# Side chains at a nanobody interface with a PqqD family protein

The target is a bacterial PqqD family protein: MEFKRHVKWRTEKFGAVIFETLKEKLFITNDIGADILKGIGEGKAADEIVRELAEIYNCDKAVIQKDVNEYIASLTQNGIIAGETE

The starting nanobody, numbered sequentially along its chain: QVQLQESGGGSVQAGGSLTLSCAASGYTDSIYLVGWFRQAPGKENEGVAAIRWRSGSTTYADSVKGRFTISRDNAKDTVYLRMNSLKPEDTAIYYCASAGSLRGRPLVEMYWGQGTQVTVSS

Modelled complex:
């Protein structure tokens, strides 16, 4: 998965802001969402992102897996990332 | 839906002050965060300040910290940006934006106001 060309994002003290420039939309996310965005930008697979977040937040891996999957689905639905090779 | 209306922009000399207002209406109970953003010609959108709706906690960009204050009127659905010690580089269109609850939805689309022009001349 990777960011689409028309997407920019940056970290903020509250998390992150995502700019989708084709539809002219902005999104806000929290600290966990910002960490997921960093992993995507670094080319990490979802399972690596899940492992890292579970360690950082000392949280059940199954809970983090579900949150990461739902977040990635939301990013795909909003045109922020390509969820597959298309 | 949340509707936002900015006001309070204008022209001032360097060192001057302005207070921007962002009036929210509609489903304001859903608001989690209100932020001020700015865009100068030829530059990227920059986050300026944000306030969490329920807690009142605030964040500021380093470029404005100590000069700008974001606040919320507890009796109104209005957020203010008090801007002191204004500099020419603060010249931009200022936008307020709101994001709804992050409960169960860590990614939330922001709703924009129309923007208000701030011009700081030397």
């Amino acid at each position: 998965m990777e960011f689409k060309r028309h997407v920019k994002w940056r970290t903020e003290k509250f998390g992150a802001v995502i700019f989708e420039t084709l539809k002219e939309k902005l999104f806000i996310t929290n600290d966990i969402g910002a960490d997921i965005l960093k992993g995507i930008g670094e080319g990490k697979a979802a399972d690596e992102i899940v492992r890292e977040l579970a360690e950082i937040y000392n949280c059940d891996k199954a809970v983090i897996q579900k949150d990461v999957n739902e977040y990635i689905a939301s990013l795909t639905q909003n045109g922020i990332i390509a969820g597959e090779t298309e | 839906q949340v509707q936002l209306q900015e006001s309070g922009g204008g022209s001032v000399q360097a060192g001057g002050s302005l207070t921007l207002s962002c009036a929210a209406s509609g489903y304001t109970d859903s608001i989690y965060l209100v932020g001020w953003f700015r865009q100068a010609p030829g530059k990227e959108n920059e986050g300026v300040a944000a306030i969490r709706w329920r807690s009142g906690s605030t964040t500021y960009a380093d470029s404005v910290k100590g000069r700008f204050t974001i606040s919320r009127d507890n009796a109104k659905d209005t957020v203010y940006l008090r801007m002191n010690s204004l500099k020419p580089e603060d010249t931009a269109i200022y936008y307020c934006a709101s994001a709804g609850s992050l409960r169960g939805r860590p990614l939330v689309e922001m709703y924009w106001g129309q923007g208000t022009q701030v011009t700081v001349s030397s």

All structures and binding effects here are computed, and only experiments could confirm them.

## CDR3 and the target's strand

Problem: How does p.Met110Phe, in CDR3, compare with the starting design?

Solution: It ranks lower. Met110 forms a backbone hydrogen bond with target Leu26 and rests against target Leu26, Phe27 and Ile28. The variant cannot be placed reliably, perhaps because a rigid ring fits this strand poorly.

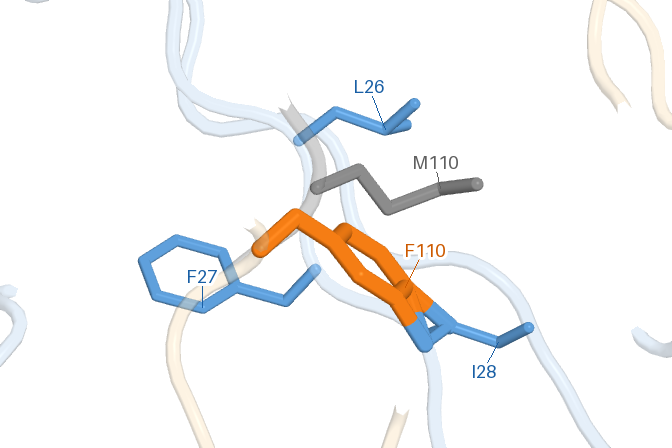
Replacement p.Met110Phe, old side chain gray and new orange, with target Leu26, Phe27 and Ile28 in blue. Throughout, dashed lines are the polar contacts of just the one model drawn; the text goes by what most predictions agree on, which may be fewer bonds.

Problem: What happens when p.Ala99Gln accompanies p.Met110Val in CDR3?

Solution: Predicted affinity falls. Ala99 and Met110 both touch target Ile28, but their replacements yield no dependable complex. Glutamine may crowd that nonpolar spot, although neither replacement can be blamed individually.

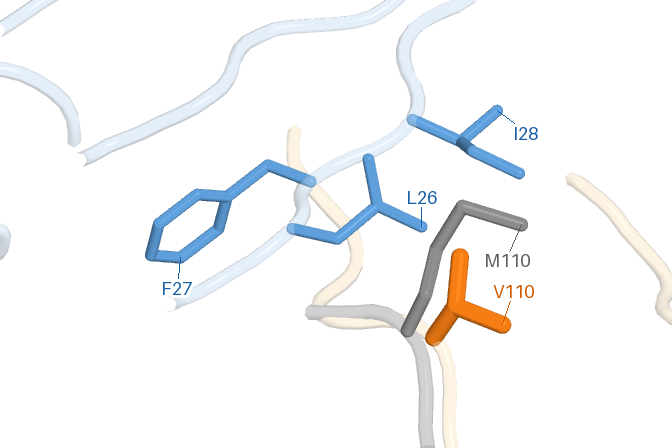
Replacement p.Met110Val beside target Leu26, Phe27 and Ile28.

Problem: What does p.Pro106Asn do in the middle of CDR3?

Solution: The ranking is essentially unchanged. Asparagine preserves proline's backbone hydrogen bond to target Thr29 and its contact with target Tyr71, while also touching target Asn30. The proline ring appears dispensable.

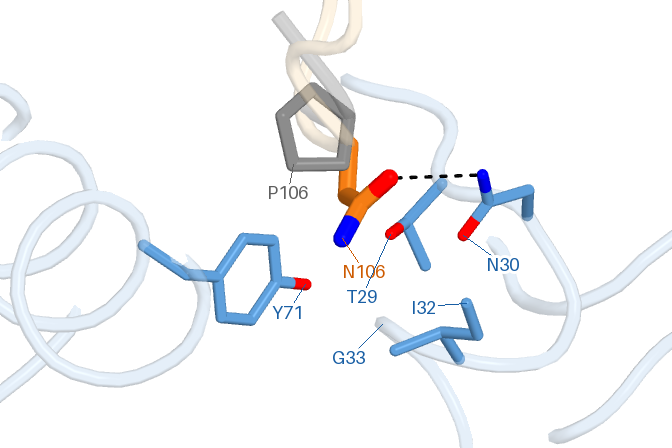
Replacement p.Pro106Asn near target Thr29, Asn30 and Tyr71.

Problem: How do p.Pro106Glu and p.Glu109Pro fare together?

Solution: Computed binding stays about level. Glu106 loses the contacts with target Thr29 and Tyr71 and only grazes target Ser74. Pro109 still touches target Phe27 but gives up the salt bridge to target Lys25.

The nanobody shifts, losing Val108's backbone bond to target Ile28, while Tyr32 reaches target Asn30 and Phe37 reaches target Phe14 and Ile28. Gains and losses may cancel.

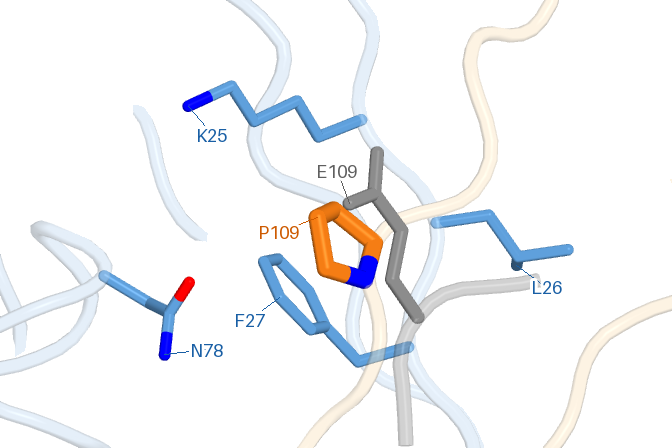
Replacement p.Glu109Pro with target Lys25, Leu26 and Phe27.

Problem: What follows from p.Val108Thr, which exchanges a methyl for a hydroxyl?

Solution: The predicted effect is negative, and the starting design remains the running best. Val108 pairs its backbone with target Ile28, whereas threonine leaves the binding position uncertain. A polar group so near the paired backbones may be costly to bury.

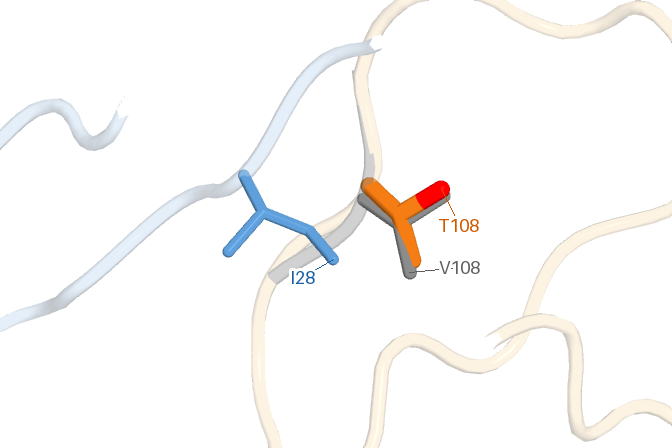
Replacement p.Val108Thr next to target Ile28.

## CDR3 between the target's helix and strand

Problem: What is the combined effect of p.Pro106Leu, p.Leu107Ile and p.Val108Tyr?

Solution: The modelled interface improves, making this variant the running best. Leu106 retains proline's contacts and adds target Ile32 and Asp67. Ile107 holds target Phe27 and Tyr71 but releases target Ser74 and Leu75. Tyr108 keeps the backbone bond to target Ile28 and now also leans against it.

The nanobody moves, bringing Arg103 to target Ala73 and Ser74 while Leu33 and Ala99 leave target Ile28. Broader nonpolar packing may help, but the replacements' separate contributions are unknown.

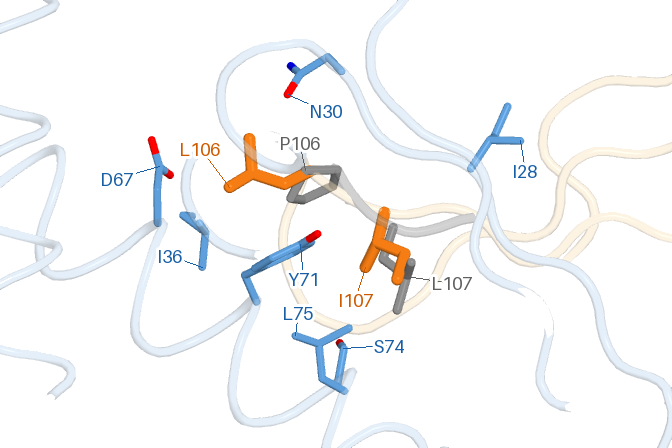
Replacements p.Leu107Ile and p.Pro106Leu among target Asp67, Tyr71, Ser74 and Leu75.

Problem: How does CDR3 respond to p.Arg103Ser with p.Leu106Ser?

Solution: Computed binding goes down sharply. Arg103 meets target Ala73 and Ser74, and Leu106 covers target Ile32, Asp67 and Tyr71. No credible arrangement emerges with the serines, which are probably too short to supply that packing.

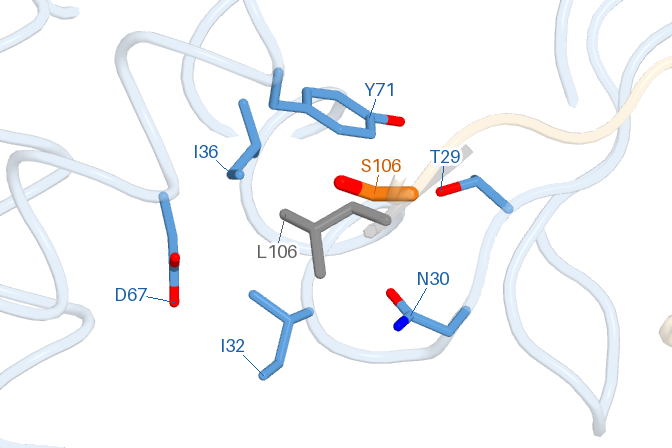
Replacement p.Leu106Ser near target Thr29, Ile32, Asp67 and Tyr71.

Problem: Where does a variant with p.Leu102Tyr, p.Arg103Lys and p.Ile107Val rank?

Solution: It ranks far lower. In the running best, Leu102 and Ile107 share target Phe27, and Arg103 contacts the target's helix. The new complex is too uncertain to interpret, though valine may underfill the space by target Phe27 and Tyr71.

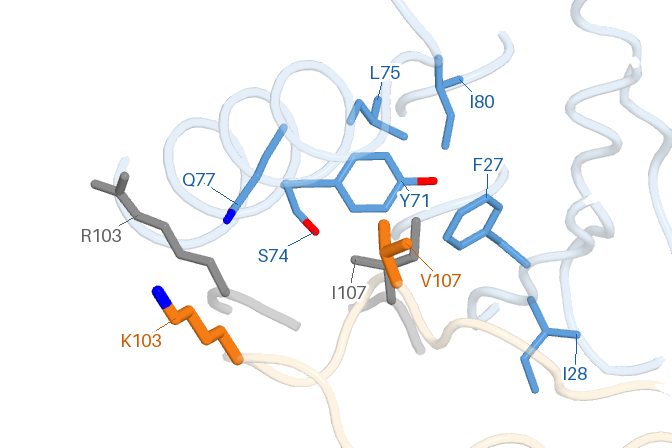
Replacements p.Ile107Val and p.Arg103Lys with target Phe27, Tyr71 and Ser74.

Problem: What does p.Met110Val alone do to the running best?

Solution: Predicted affinity rises, and valine is carried forward. Like methionine, it pairs with the backbone of target Leu26 and touches target Leu26 and Ile28, so the contacts do not explain the gain. Its earlier showing may reflect the accompanying Gln99 or the different CDR3 around it.

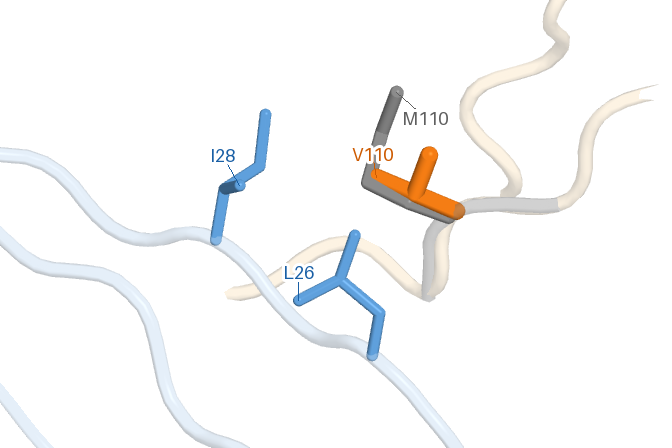
Replacement p.Met110Val against target Leu26 and Ile28.

Problem: What comes of pairing p.Arg103Gly with p.Tyr108Val?

Solution: The modelled interface deteriorates greatly. Val108 maintains the backbone bond to target Ile28 and lies against it, but Gly103 loses target Ala73 and Ser74. Leu102 also leaves target Phe27, and Arg105 loses its salt bridge to target Asp67. Glycine may loosen the loop, although its effect is not isolated.

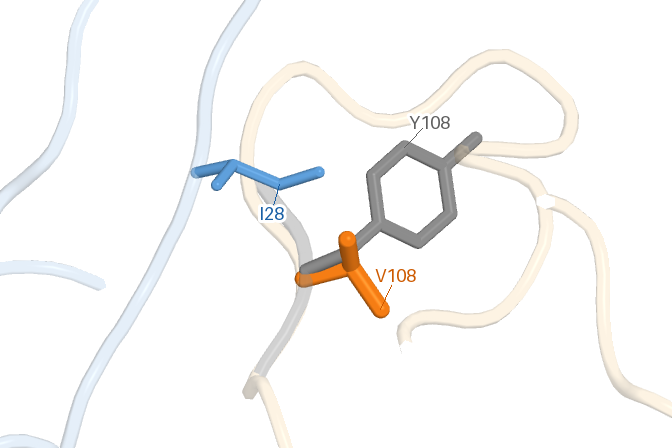
Replacement p.Tyr108Val beside target Ile28.

## CDR1 and CDR2 alongside CDR3

Problem: How do p.Ala50Phe and p.Thr59Tyr, both in CDR2, affect the design?

Solution: The predicted effect is positive, and both join the running best. Neither old residue has a lasting target contact at this stage. Phe50 now reaches target Phe14, and Tyr59 lies against target Lys13 and Phe14, suggesting that the rings span a gap to this loop. In CDR1, Tyr32 and Leu33 gain contact with target Ile28, and Leu33 also meets target Phe14.

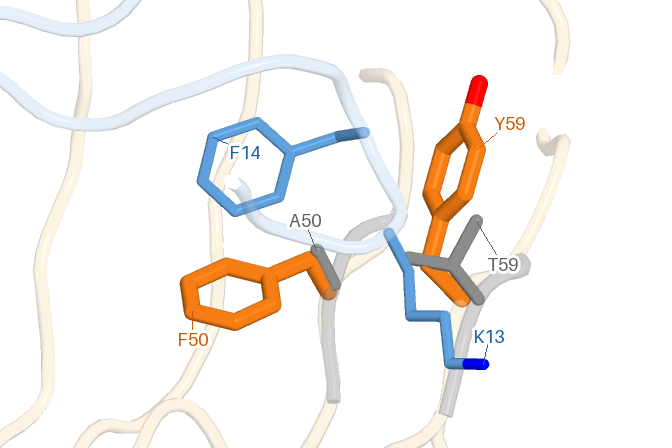
Replacements p.Thr59Tyr and p.Ala50Phe by target Lys13 and Phe14, with the old binder overlaid on the new pose.

Problem: What results from placing charges in CDR3 with p.Leu106Arg and p.Ile107Glu?

Solution: Predicted affinity falls steeply. Both original side chains sit against target Tyr71, with Ile107 also on target Phe27. The variant has no trustworthy docking position, plausibly because burying charges against these rings is unfavorable.

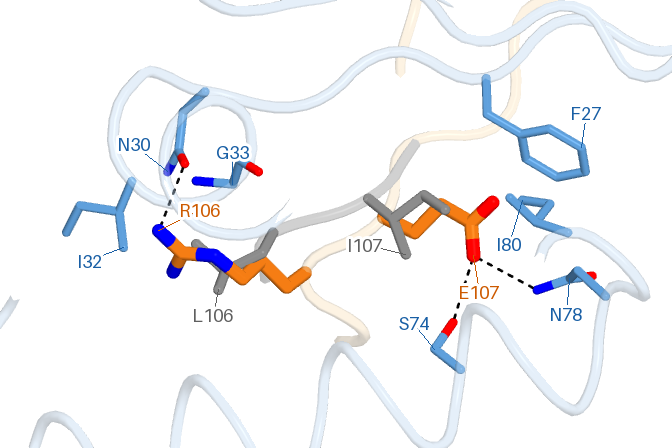
Replacements p.Leu106Arg and p.Ile107Glu near target Phe27, Asn30, Ile32 and Ser74.

Problem: How do p.Leu33Ile, p.Tyr59His and p.Ile107Val, one in each CDR, perform?

Solution: The variant ranks much lower. Leu33 touches target Phe14 and Ile28, Tyr59 target Lys13 and Phe14, and Ile107 target Phe27 and Tyr71. The new contacts cannot be assigned reliably. Val107 recurs in a large loss, which is suggestive, but it is never tested alone.

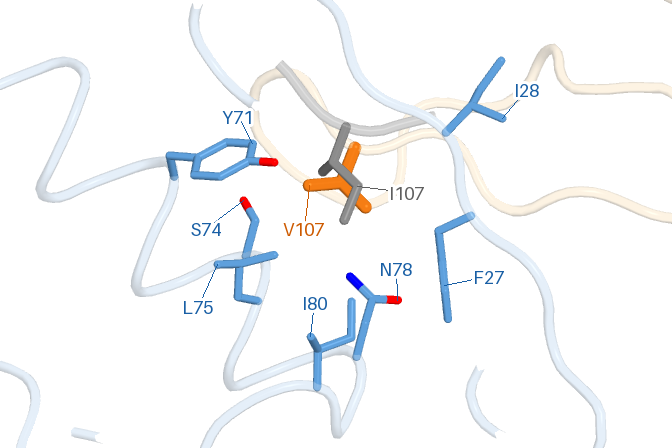
Replacement p.Ile107Val among target Phe27, Tyr71, Ser74 and Leu75.

Problem: What happens with p.Tyr32Thr in CDR1 and p.Arg105His in CDR3?

Solution: The predicted effect is strongly negative. Tyr32's contact with target Ile28 and Arg105's salt bridge to target Asp67 disappear, and neither new residue engages the target consistently. Leu33 and Tyr108 also stop packing against target Ile28, despite some gains elsewhere. Histidine, shorter and mostly neutral, probably suits the acidic partner poorly, though either replacement could be responsible.

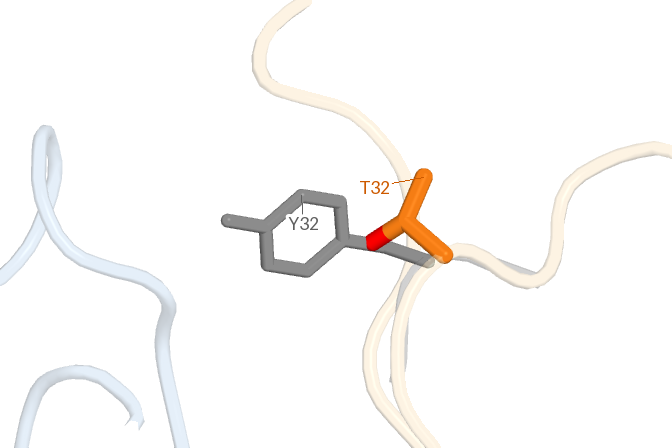
Replacement p.Tyr32Thr, with the old binder overlaid on the new pose and no target residue close enough to draw.

Problem: How does p.Arg105Lys with p.Val110Met compare with the running best?

Solution: Computed binding goes up, and both replacements are kept. Where arginine pairs only with target Asp67, lysine forms salt bridges to target Asp67 and Glu70, lies along target Tyr71 and makes a backbone hydrogen bond to target Ser74. Met110 retains target Leu26 and trades target Phe27 for Ile28. Arg103 gains a backbone bond to target Asn78. Lysine's fit to the acidic helix is a plausible cause, but methionine may contribute.

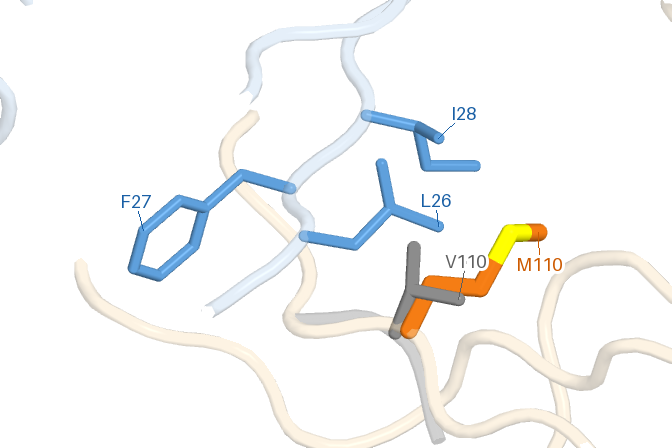
Replacement p.Val110Met alongside target Leu26, Phe27 and Ile28.

Problem: What do p.Tyr32His in CDR1 and p.Tyr59Phe in CDR2 change?

Solution: Predicted affinity holds roughly steady, so the running best stands. His32 merely brushes target Ile28, where tyrosine packs more fully. Phe59 preserves the contacts with target Lys13 and Phe14, suggesting that the ring matters more there than the hydroxyl.

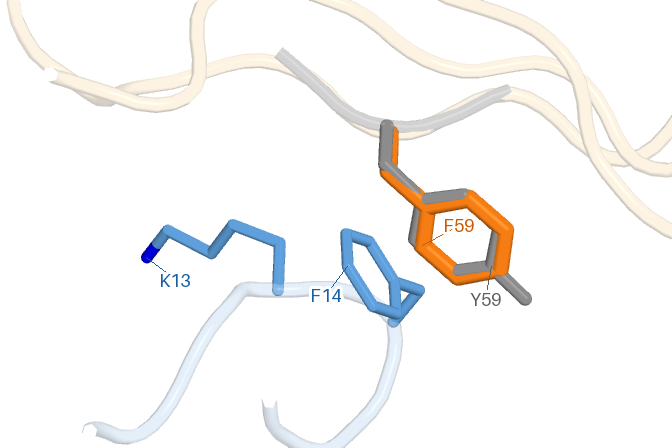
Replacement p.Tyr59Phe beside target Lys13 and Phe14.

## The whole interface

The overall best design ranks far higher than the start and has a confidently modelled interface: QVQLQESGGGSVQAGGSLTLSCAASGYTDSIYLVGWFRQAPGKENEGVAFIRWRSGSTYYADSVKGRFTISRDNAKDTVYLRMNSLKPEDTAIYYCASAGSLRGKLIYEMYWGQGTQVTVSS

It carries p.Ala50Phe, p.Thr59Tyr, p.Arg105Lys, p.Pro106Leu, p.Leu107Ile and p.Val108Tyr, with methionine restored at position 110.

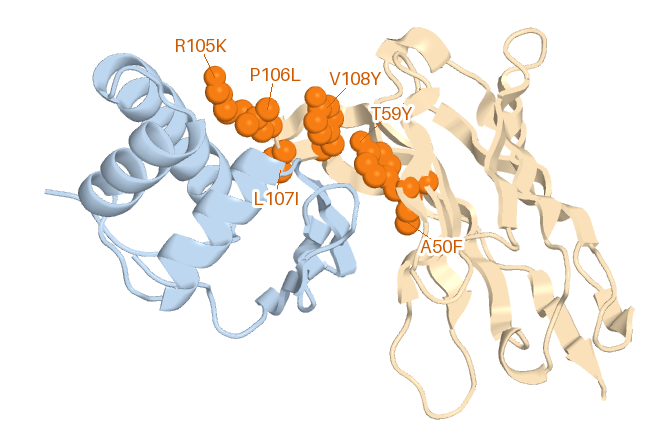
The final complex, target pale blue and binder pale orange, with side chains that differ from the start as orange spheres.

The predictions favor a CDR3 whose positions 108 and 110 pair their backbones with target Ile28 and Leu26. Tyrosine suits binder position 108, and methionine or valine suits 110, depending on context. Nonpolar Leu106 and Ile107 cover target Tyr71, with Ile107 also on target Phe27, although position 106 tolerates asparagine in the starting design.

At the target's helix, the favored binder offers Lys105 to target Asp67 and Glu70 and retains Arg103. Aromatic rings at binder positions 50 and 59 engage the loop around target Phe14, while Tyr32 and Leu33 cover target Ile28.

The predictions argue against threonine at binder position 108 and phenylalanine at 110. On the evidence of combined replacements only, they also discourage shrinking or charging position 107, putting glycine or serine at 103, and removing the positive charge at 105.